# Fitting a minibinder to the helical face of a glycosylhydrolase

This site on a glycosylhydrolase poses a problem of mixed chemistry. Its helices expose small and nonpolar residues among charged arginines and glutamates, and a neighboring stretch of chain offers aromatic rings and backbone hydrogen bonds. A binder has to cover nonpolar surface while leaving each polar group either a partner or access to water.

Target sequence: MSFYSEHVRSDLTQREAGYVNHPSDRGGPTKYGITEKVARKHGYTGDMRDFPLDLADQILEHEYVEEPGFDLVAVLSVKVAKELVDTGVNCGTNTAAMFFQRVLNVMNGKGAFWPELKVDGQIGRASIAAFRAYLDRRGAQGGELVMLRALNSLQGARYVSIAENIPDNEDFVFGWFANRVVI

Starting binder, 92 residues: GKKITFRYVFEDGWVIVGTADSDDPRDTERHKRIFLRFFRRLLKAFLDFIRALKRIFDENEELDEEAVDRLYQEMYRQLKEAHREYQEARRQ

Predicted structure:
Amino acid sequence: MSFYSEHVRSDLTQREAGYVNHPSDRGGPTKYGITEKVARKHGYTGDMRDFPLDLADQILEHEYVEEPGFDLVAVLSVKVAKELVDTGVNCGTNTAAMFFQRVLNVMNGKGAFWPELKVDGQIGRASIAAFRAYLDRRGAQGGELVMLRALNSLQGARYVSIAENIPDNEDFVFGWFANRVVI
Amino acid sequence: GKKITFRYVFEDGWVIVGTADSDDPRDTERHKRIFLRFFRRLLKAFLDFIRALKRIFDENEELDEEAVDRLYQEMYRQLKEAHREYQEARRQ
């Protein structure tokens, strides 16, 4: 079972989303949440009414897991990889990858424990080696928890920054509440 | 009216849920100002945690898990206080 199929698919693939083609939609015809433009980018040449679910799964896995390198992160921590996928869906995969690199830099002891990463959103060998060194030094469970807390905080800050910067674009009132949800 | 809901979920199950209603007949501009104050307090709390975390790791060779936990709980306290003040402002 892949990381995507076991931990991501149910959250990402809109299996029940049928074909729609609203004139106001910038993306055109859509099925399973995949627009025609995105489907064409991935080589689909057929009618969007016939767009296959397994291709939707392949596209989502490629775009939100494989391309940003979150499947590589999952080898070391499924929980951190899931957090990155969630941030990628909500804030962009490049942004999520950059948060990962920023947190590793925050915790590297001014480079004493692993080299400073270029914060470019490209999770490759250097980023994975840093994460491995981080977990080795800080412990698999304790280090994982600290990483998740830091990533969650950056995602929260990102959401608030986005909302603060576009208050004039829509007339709406935000309601916030904090609850503990046991899942 | 248009209702926009978004969820931000901490790993420990604590949830911030935002709901917007574009058809709310109350003073939208007043509510916008209340939201902006609330948002700025949330942003400060999140970024203060990251800055404090950096200082801990820059100054110490060993992971002081209790110190990190205290910083995280302080962030939670700030988020909860900001939320309580937001709720009070909304009732007026």

All structures and binding effects here are computed, not measured. In the starting model, the binder's first helix lies along the target's helices, its second helix reaches target V146 and R149, and its second strand pairs with the target backbone between V173 and V181. Substitutions always refer to the binder, and each variant is compared with the template, the best design so far.

## The interhelix loop and the helical face

The first variant combines L63Q and Y86T. L63, in the loop between the binder's helices, rests against target R138, and Y86, in the second helix, against target W176. Relative to the template, predicted binding is essentially unchanged, and neither substitution is kept. Q63 still meets target R138, T86 finds no lasting partner, and the binder shifts, losing the salt bridge from its K32 to target D168. Neither original side chain appears essential.

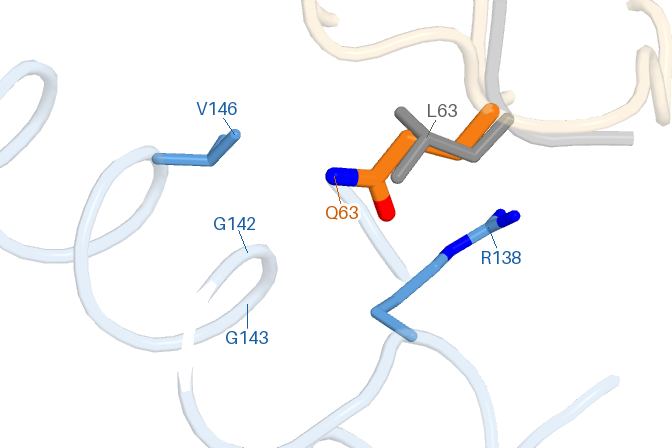
L63Q near target R138, G142, G143 and V146, with the old side chain gray, the new one orange and target residues blue. Each close-up shows one of several predicted models, with close polar atoms joined by dashes; only those that persist from model to model count as bonds in the text.

F46I, L53V and F57I all fall in the first helix. F46 covers target S153, G156 and A157, L53 meets target M107 and V146, and F57 meets target M107 and R138. The prediction classes this variant as strongly affinity-reducing, so the template stays. The binder can no longer be placed reliably. Shrinking three side chains may remove too much nonpolar packing, but their effects cannot be separated.

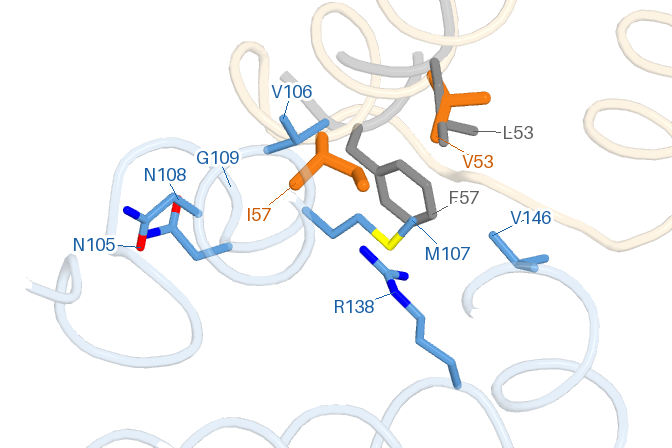
F57I and L53V, overlaid on the template's pose, near target V106, M107, R138 and V146.

L43K replaces a first-helix leucine that lies against target A157 and V160. The computed effect is favorable for binding, and this variant becomes the template. K43 still touches target V160, and adds a hydrogen bond to target S161 and a salt bridge to target E164, which loses its bridge to binder R40. Lysine probably suits this boundary because its hydrocarbon stem covers nonpolar surface while its amine reaches polar partners.

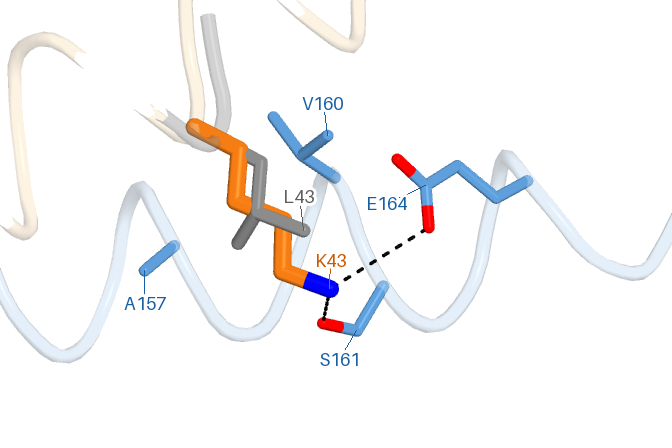
L43K with target A157, V160, S161 and E164.

Y72M changes a second-helix tyrosine that leans on target R149. The binder with Y72M is predicted to underperform the template by a wide margin and is set aside. Its placement is too uncertain for new contacts to be read. A flat ring plausibly supports the arginine in a way that flexible methionine cannot.

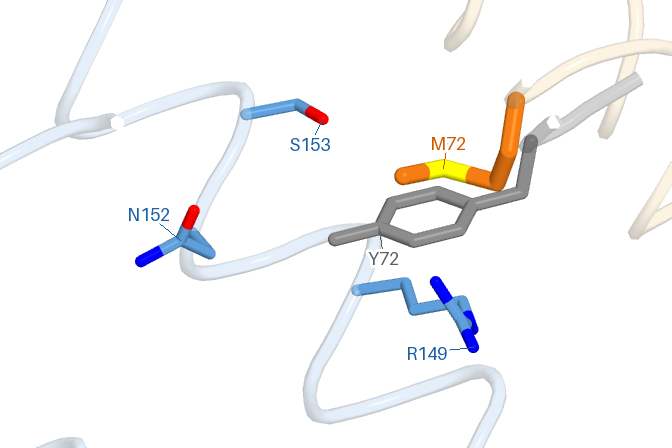
Y72M beside target R149, N152 and S153.

F46W enlarges the ring that covers target S153, G156 and A157. This variant is modelled as sharply affinity-lowering, and F46 stays. No dependable binding arrangement emerges. These small target residues probably form a shallow seat that accommodates a phenyl ring but not the larger indole.

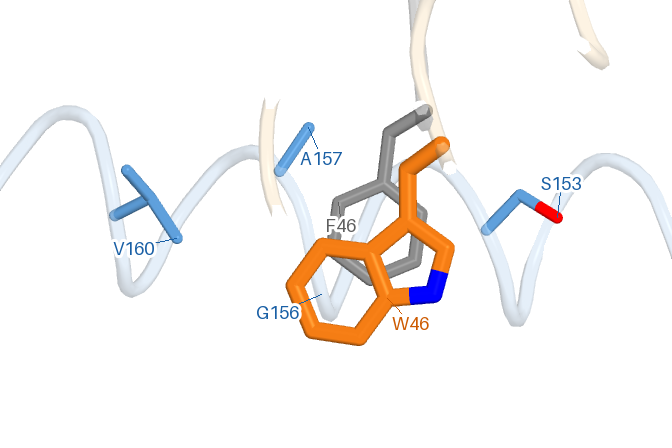
F46W with target S153, G156, A157 and V160.

F39L alters a first-helix residue that contacts target V160, A163, E164 and W176. Versus the template, it is expected to bind better, and it is carried forward. L39 keeps these partners except target W176. Binder I50 gains contact with target V106, while binder V15 and S22 lose hydrogen bonds to the target backbone. The smaller side chain may let the helix settle more comfortably, though the contacts do not clearly explain the gain.

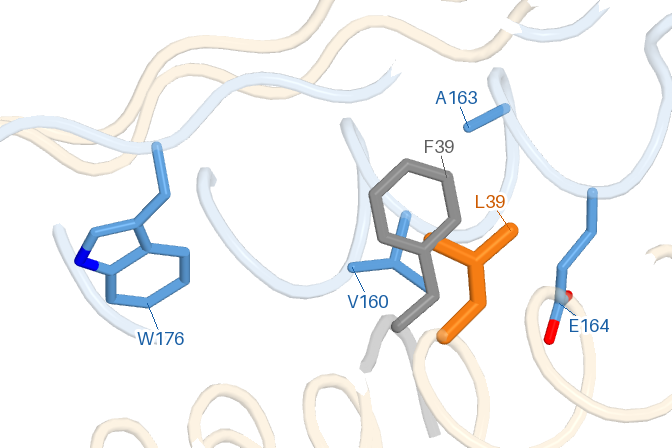
F39L among target V160, A163, E164 and W176.

## The periphery and the first strand

Next come L63S and Y86F. In the current template, L63 touches target R138 and V146, and Y86 has no stable partner. Modelled binding remains about level, and the template stands. S63 only grazes target R138, as F86 does target F174. The binder moves, restoring its R40 salt bridge to target E164 but losing packing from its L39 and L42, so gains may offset losses.

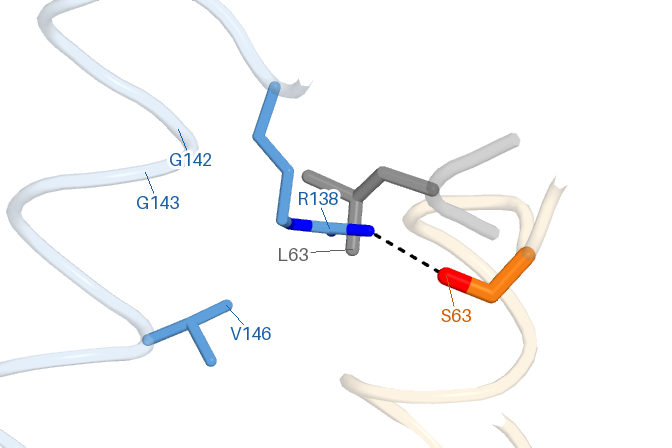
L63S near target R138, G142, G143 and V146.

V9K puts a charge in the first strand, where valine brushes target N152 and I183. The computed classification is affinity-neutral, and the substitution is not retained. K9 makes no persistent contact, and as the binder shifts, its I4 trades target I166 for F174. The valine probably has little interaction to lose.

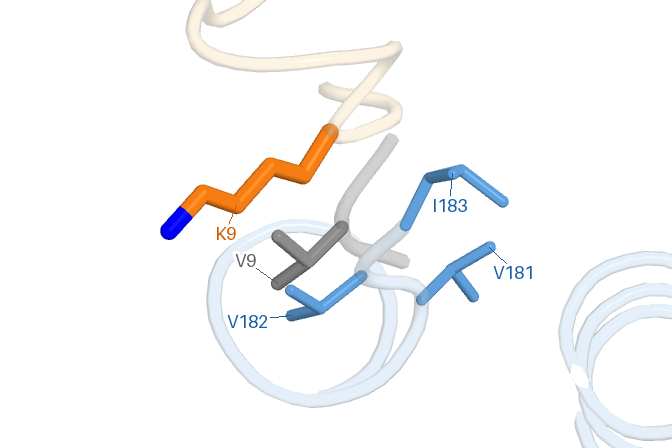
V9K near target V181, V182 and I183.

K2Y, I4V and V9T change the first strand and the loop before it. K2 skims target D171, I4 sits against target I166 and F172, and V9 lightly meets target N152 and I183. Their joint effect is predicted to be favorable, and all three enter the template. In a shifted pose, V4 retains target I166, Y2 grazes target P167, N169 and E170, and T9 grazes target F177 and A178. Binder F6 now reaches target V160. Reseating the strand may explain the gain, but no single substitution can be credited.

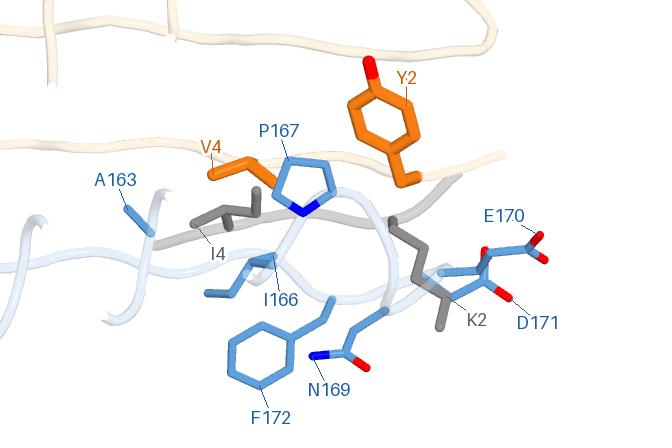
I4V and K2Y with target I166, P167, N169, E170, D171 and F172.

## Along the two helices

Another variant combines H31S, K43L and D69S. H31, in the first helix, has no regular target contact; K43 engages target A157, V160, S161 and E164; and D69, in the second helix, forms a salt bridge with target R149. This binder is predicted to fall far short of the template and is dropped. S31 remains unengaged, L43 touches only target A157, and S69 scarcely reaches target R149. The binder also shifts, costing its F6 and Y8 contacts. The lost charge pairing is a likely cause, although each substitution's share is unknown.

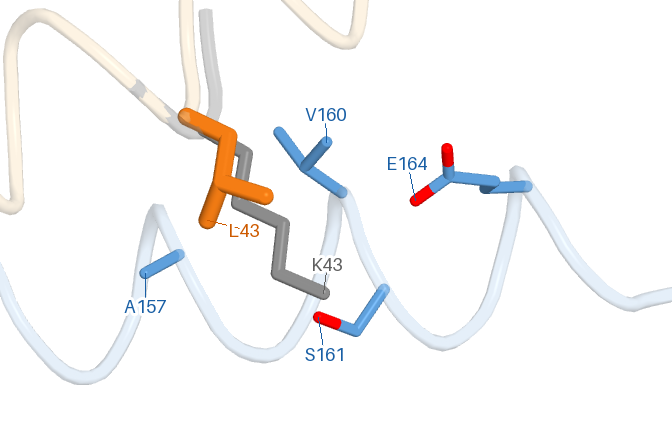
K43L with target A157, V160, S161 and E164.

F57V and E65Y flank the interhelix loop. F57 lies against target M107 and R138, while E65 only brushes target R138 and G142. The variant is modelled as affinity-enhancing and becomes the template. V57 keeps target M107. Y65 hydrogen-bonds to the backbone of target R138 and covers target G142 and V146, while binder V68 loses contact with the latter. A smaller residue at 57 may give the tyrosine room to settle.

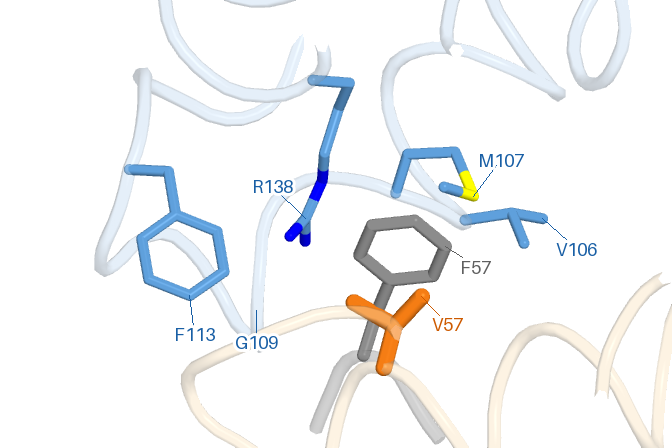
F57V among target V106, M107, G109, F113 and R138.

L39F comes paired with Y65I. L39 contacts target A163 and E164, and Y65 spans target R138, G142 and V146. Versus the template, the pair is expected to bind worse, and it is not kept. F39 meets target V160 and A163, while I65 retains only target G142, and binder Y8 loses its hydrogen bond to target N152. Both substitutions may contribute: the result agrees with the earlier preference for leucine at 39, and isoleucine lacks tyrosine's hydroxyl.

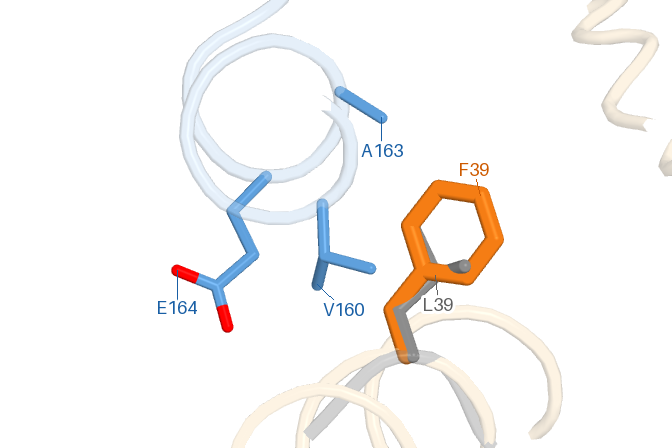
L39F with target V160, A163 and E164.

V57F restores the ring at a position where valine touches target M107. Predicted binding deteriorates relative to the template, so V57 stays. F57 reaches target R138 as well, but the binder shifts, separating its F6 from target V160 and its L53 from target V106. This isolates a preference for valine when Y65 is present, perhaps because extra bulk here disturbs packing elsewhere.

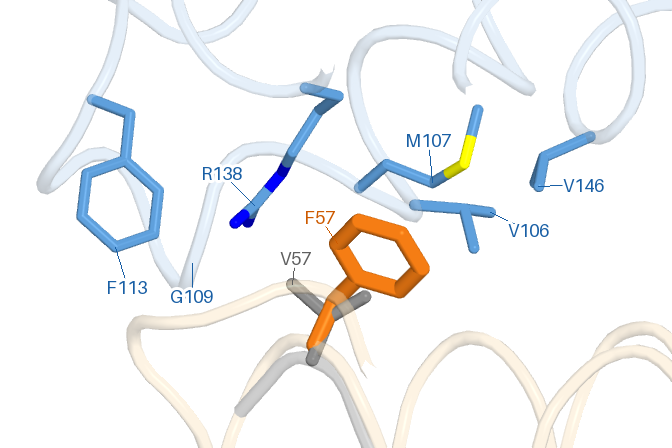
V57F near target V106, M107, F113, R138 and V146.

## The hairpin loop and the helix surfaces

E11D shortens an acidic residue between the binder's strands that has no consistent target contact. The prediction classes it as affinity-neutral, and E11 remains. D11 hydrogen-bonds to the backbone of target I183, and binder Y8 gains contact with target V181. A peripheral hydrogen bond may earn little because it replaces one to water.

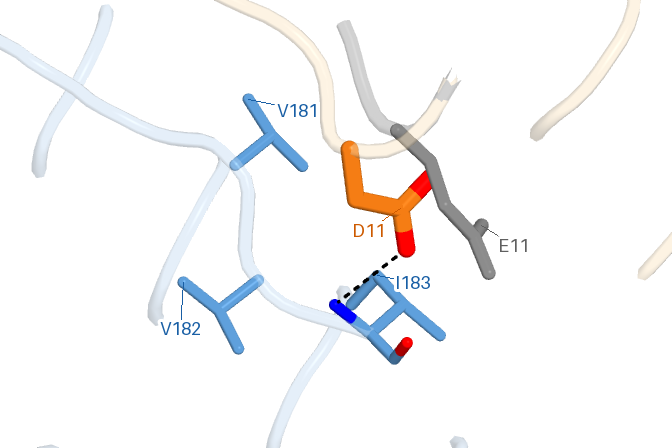
E11D near target V181, V182 and I183.

F46S exchanges the ring over target S153, G156 and A157 for a small polar group. The computed effect is strongly unfavorable, and the template is retained. S46 touches only target S153. The shifted binder gains a backbone hydrogen bond from its T5 to target F174, but its Y8 and L39 lose earlier partners. Serine probably leaves the shallow seat unfilled, which, together with F46W, suggests a narrow tolerance for size and shape.

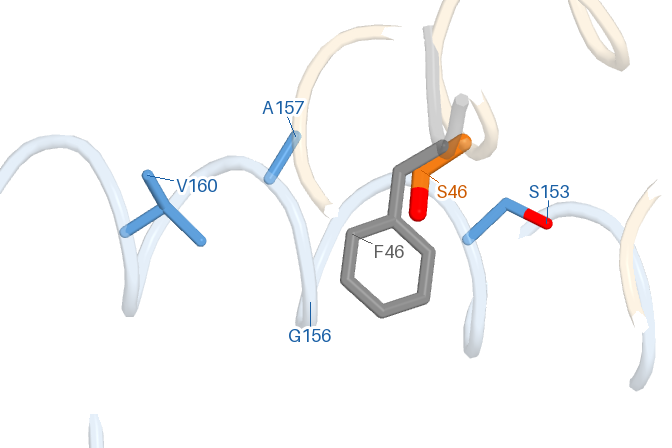
F46S with target S153, G156, A157 and V160.

Y76Q replaces a second-helix tyrosine with no sustained target contact. The binder with Y76Q is predicted to roughly match the template, which stays in place. Q76 is likewise unengaged, and binder I50 loses contact with target S153. Position 76 seems to lie outside the working interface.

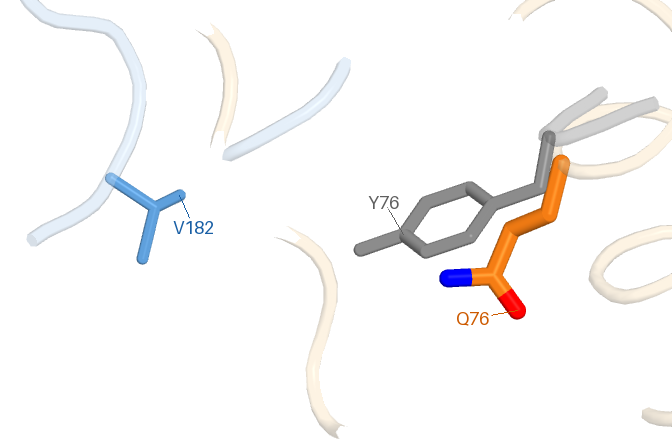
Y76Q with target V182.

## The interface as a whole

The best design overall carries K2Y, I4V, V9T, F39L, L43K, F57V and E65Y. It is predicted to bind far better than the starting design. Its confidently modelled interface uses both helices and the first strand, without the second strand's original backbone pairing to the target.

Final sequence: GYKVTFRYTFEDGWVIVGTADSDDPRDTERHKRIFLRFLRRLKKAFLDFIRALKRIVDENEELDYEAVDRLYQEMYRQLKEAHREYQEARRQ

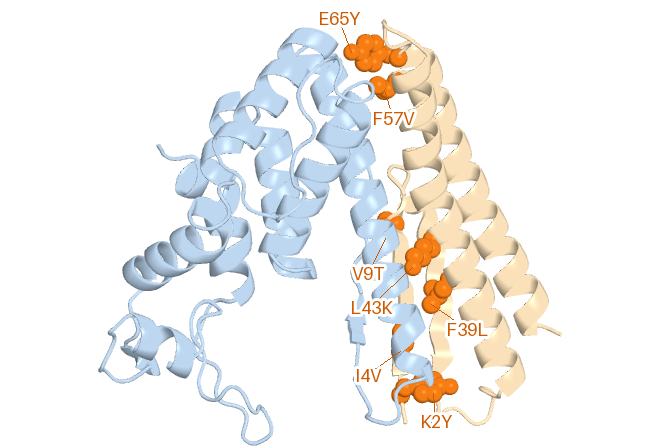
The final complex, with the target pale blue, the binder pale orange and side chains that differ from the start as orange spheres.

The predictions favor a closely fitted nonpolar first helix. At its center, binder F46 covers target S153, G156 and A157, while binder I50 and L53 extend the packing toward target M107 and V146. Moderate size is preferred on either side: leucine at 39 against target A163 and E164, and valine at 57 against target M107.

Around this core, the favored design pairs binder K43 with target S161 and E164, and sets the ring of binder Y72 against target R149. Binder D69 bridging to that arginine, Y65 over target G142, and Y2 and V4 near target I166 also belong to it, though their evidence comes only from combined substitutions. Binder positions 11, 63, 76 and 86 tolerate the changes tried.

The models argue against tryptophan or serine at 46, methionine at 72, phenylalanine at 39 or (alongside Y65) at 57, and removing the charges at 43 and 69. They favor side chains that fit the local surface over those that simply add bulk or contacts.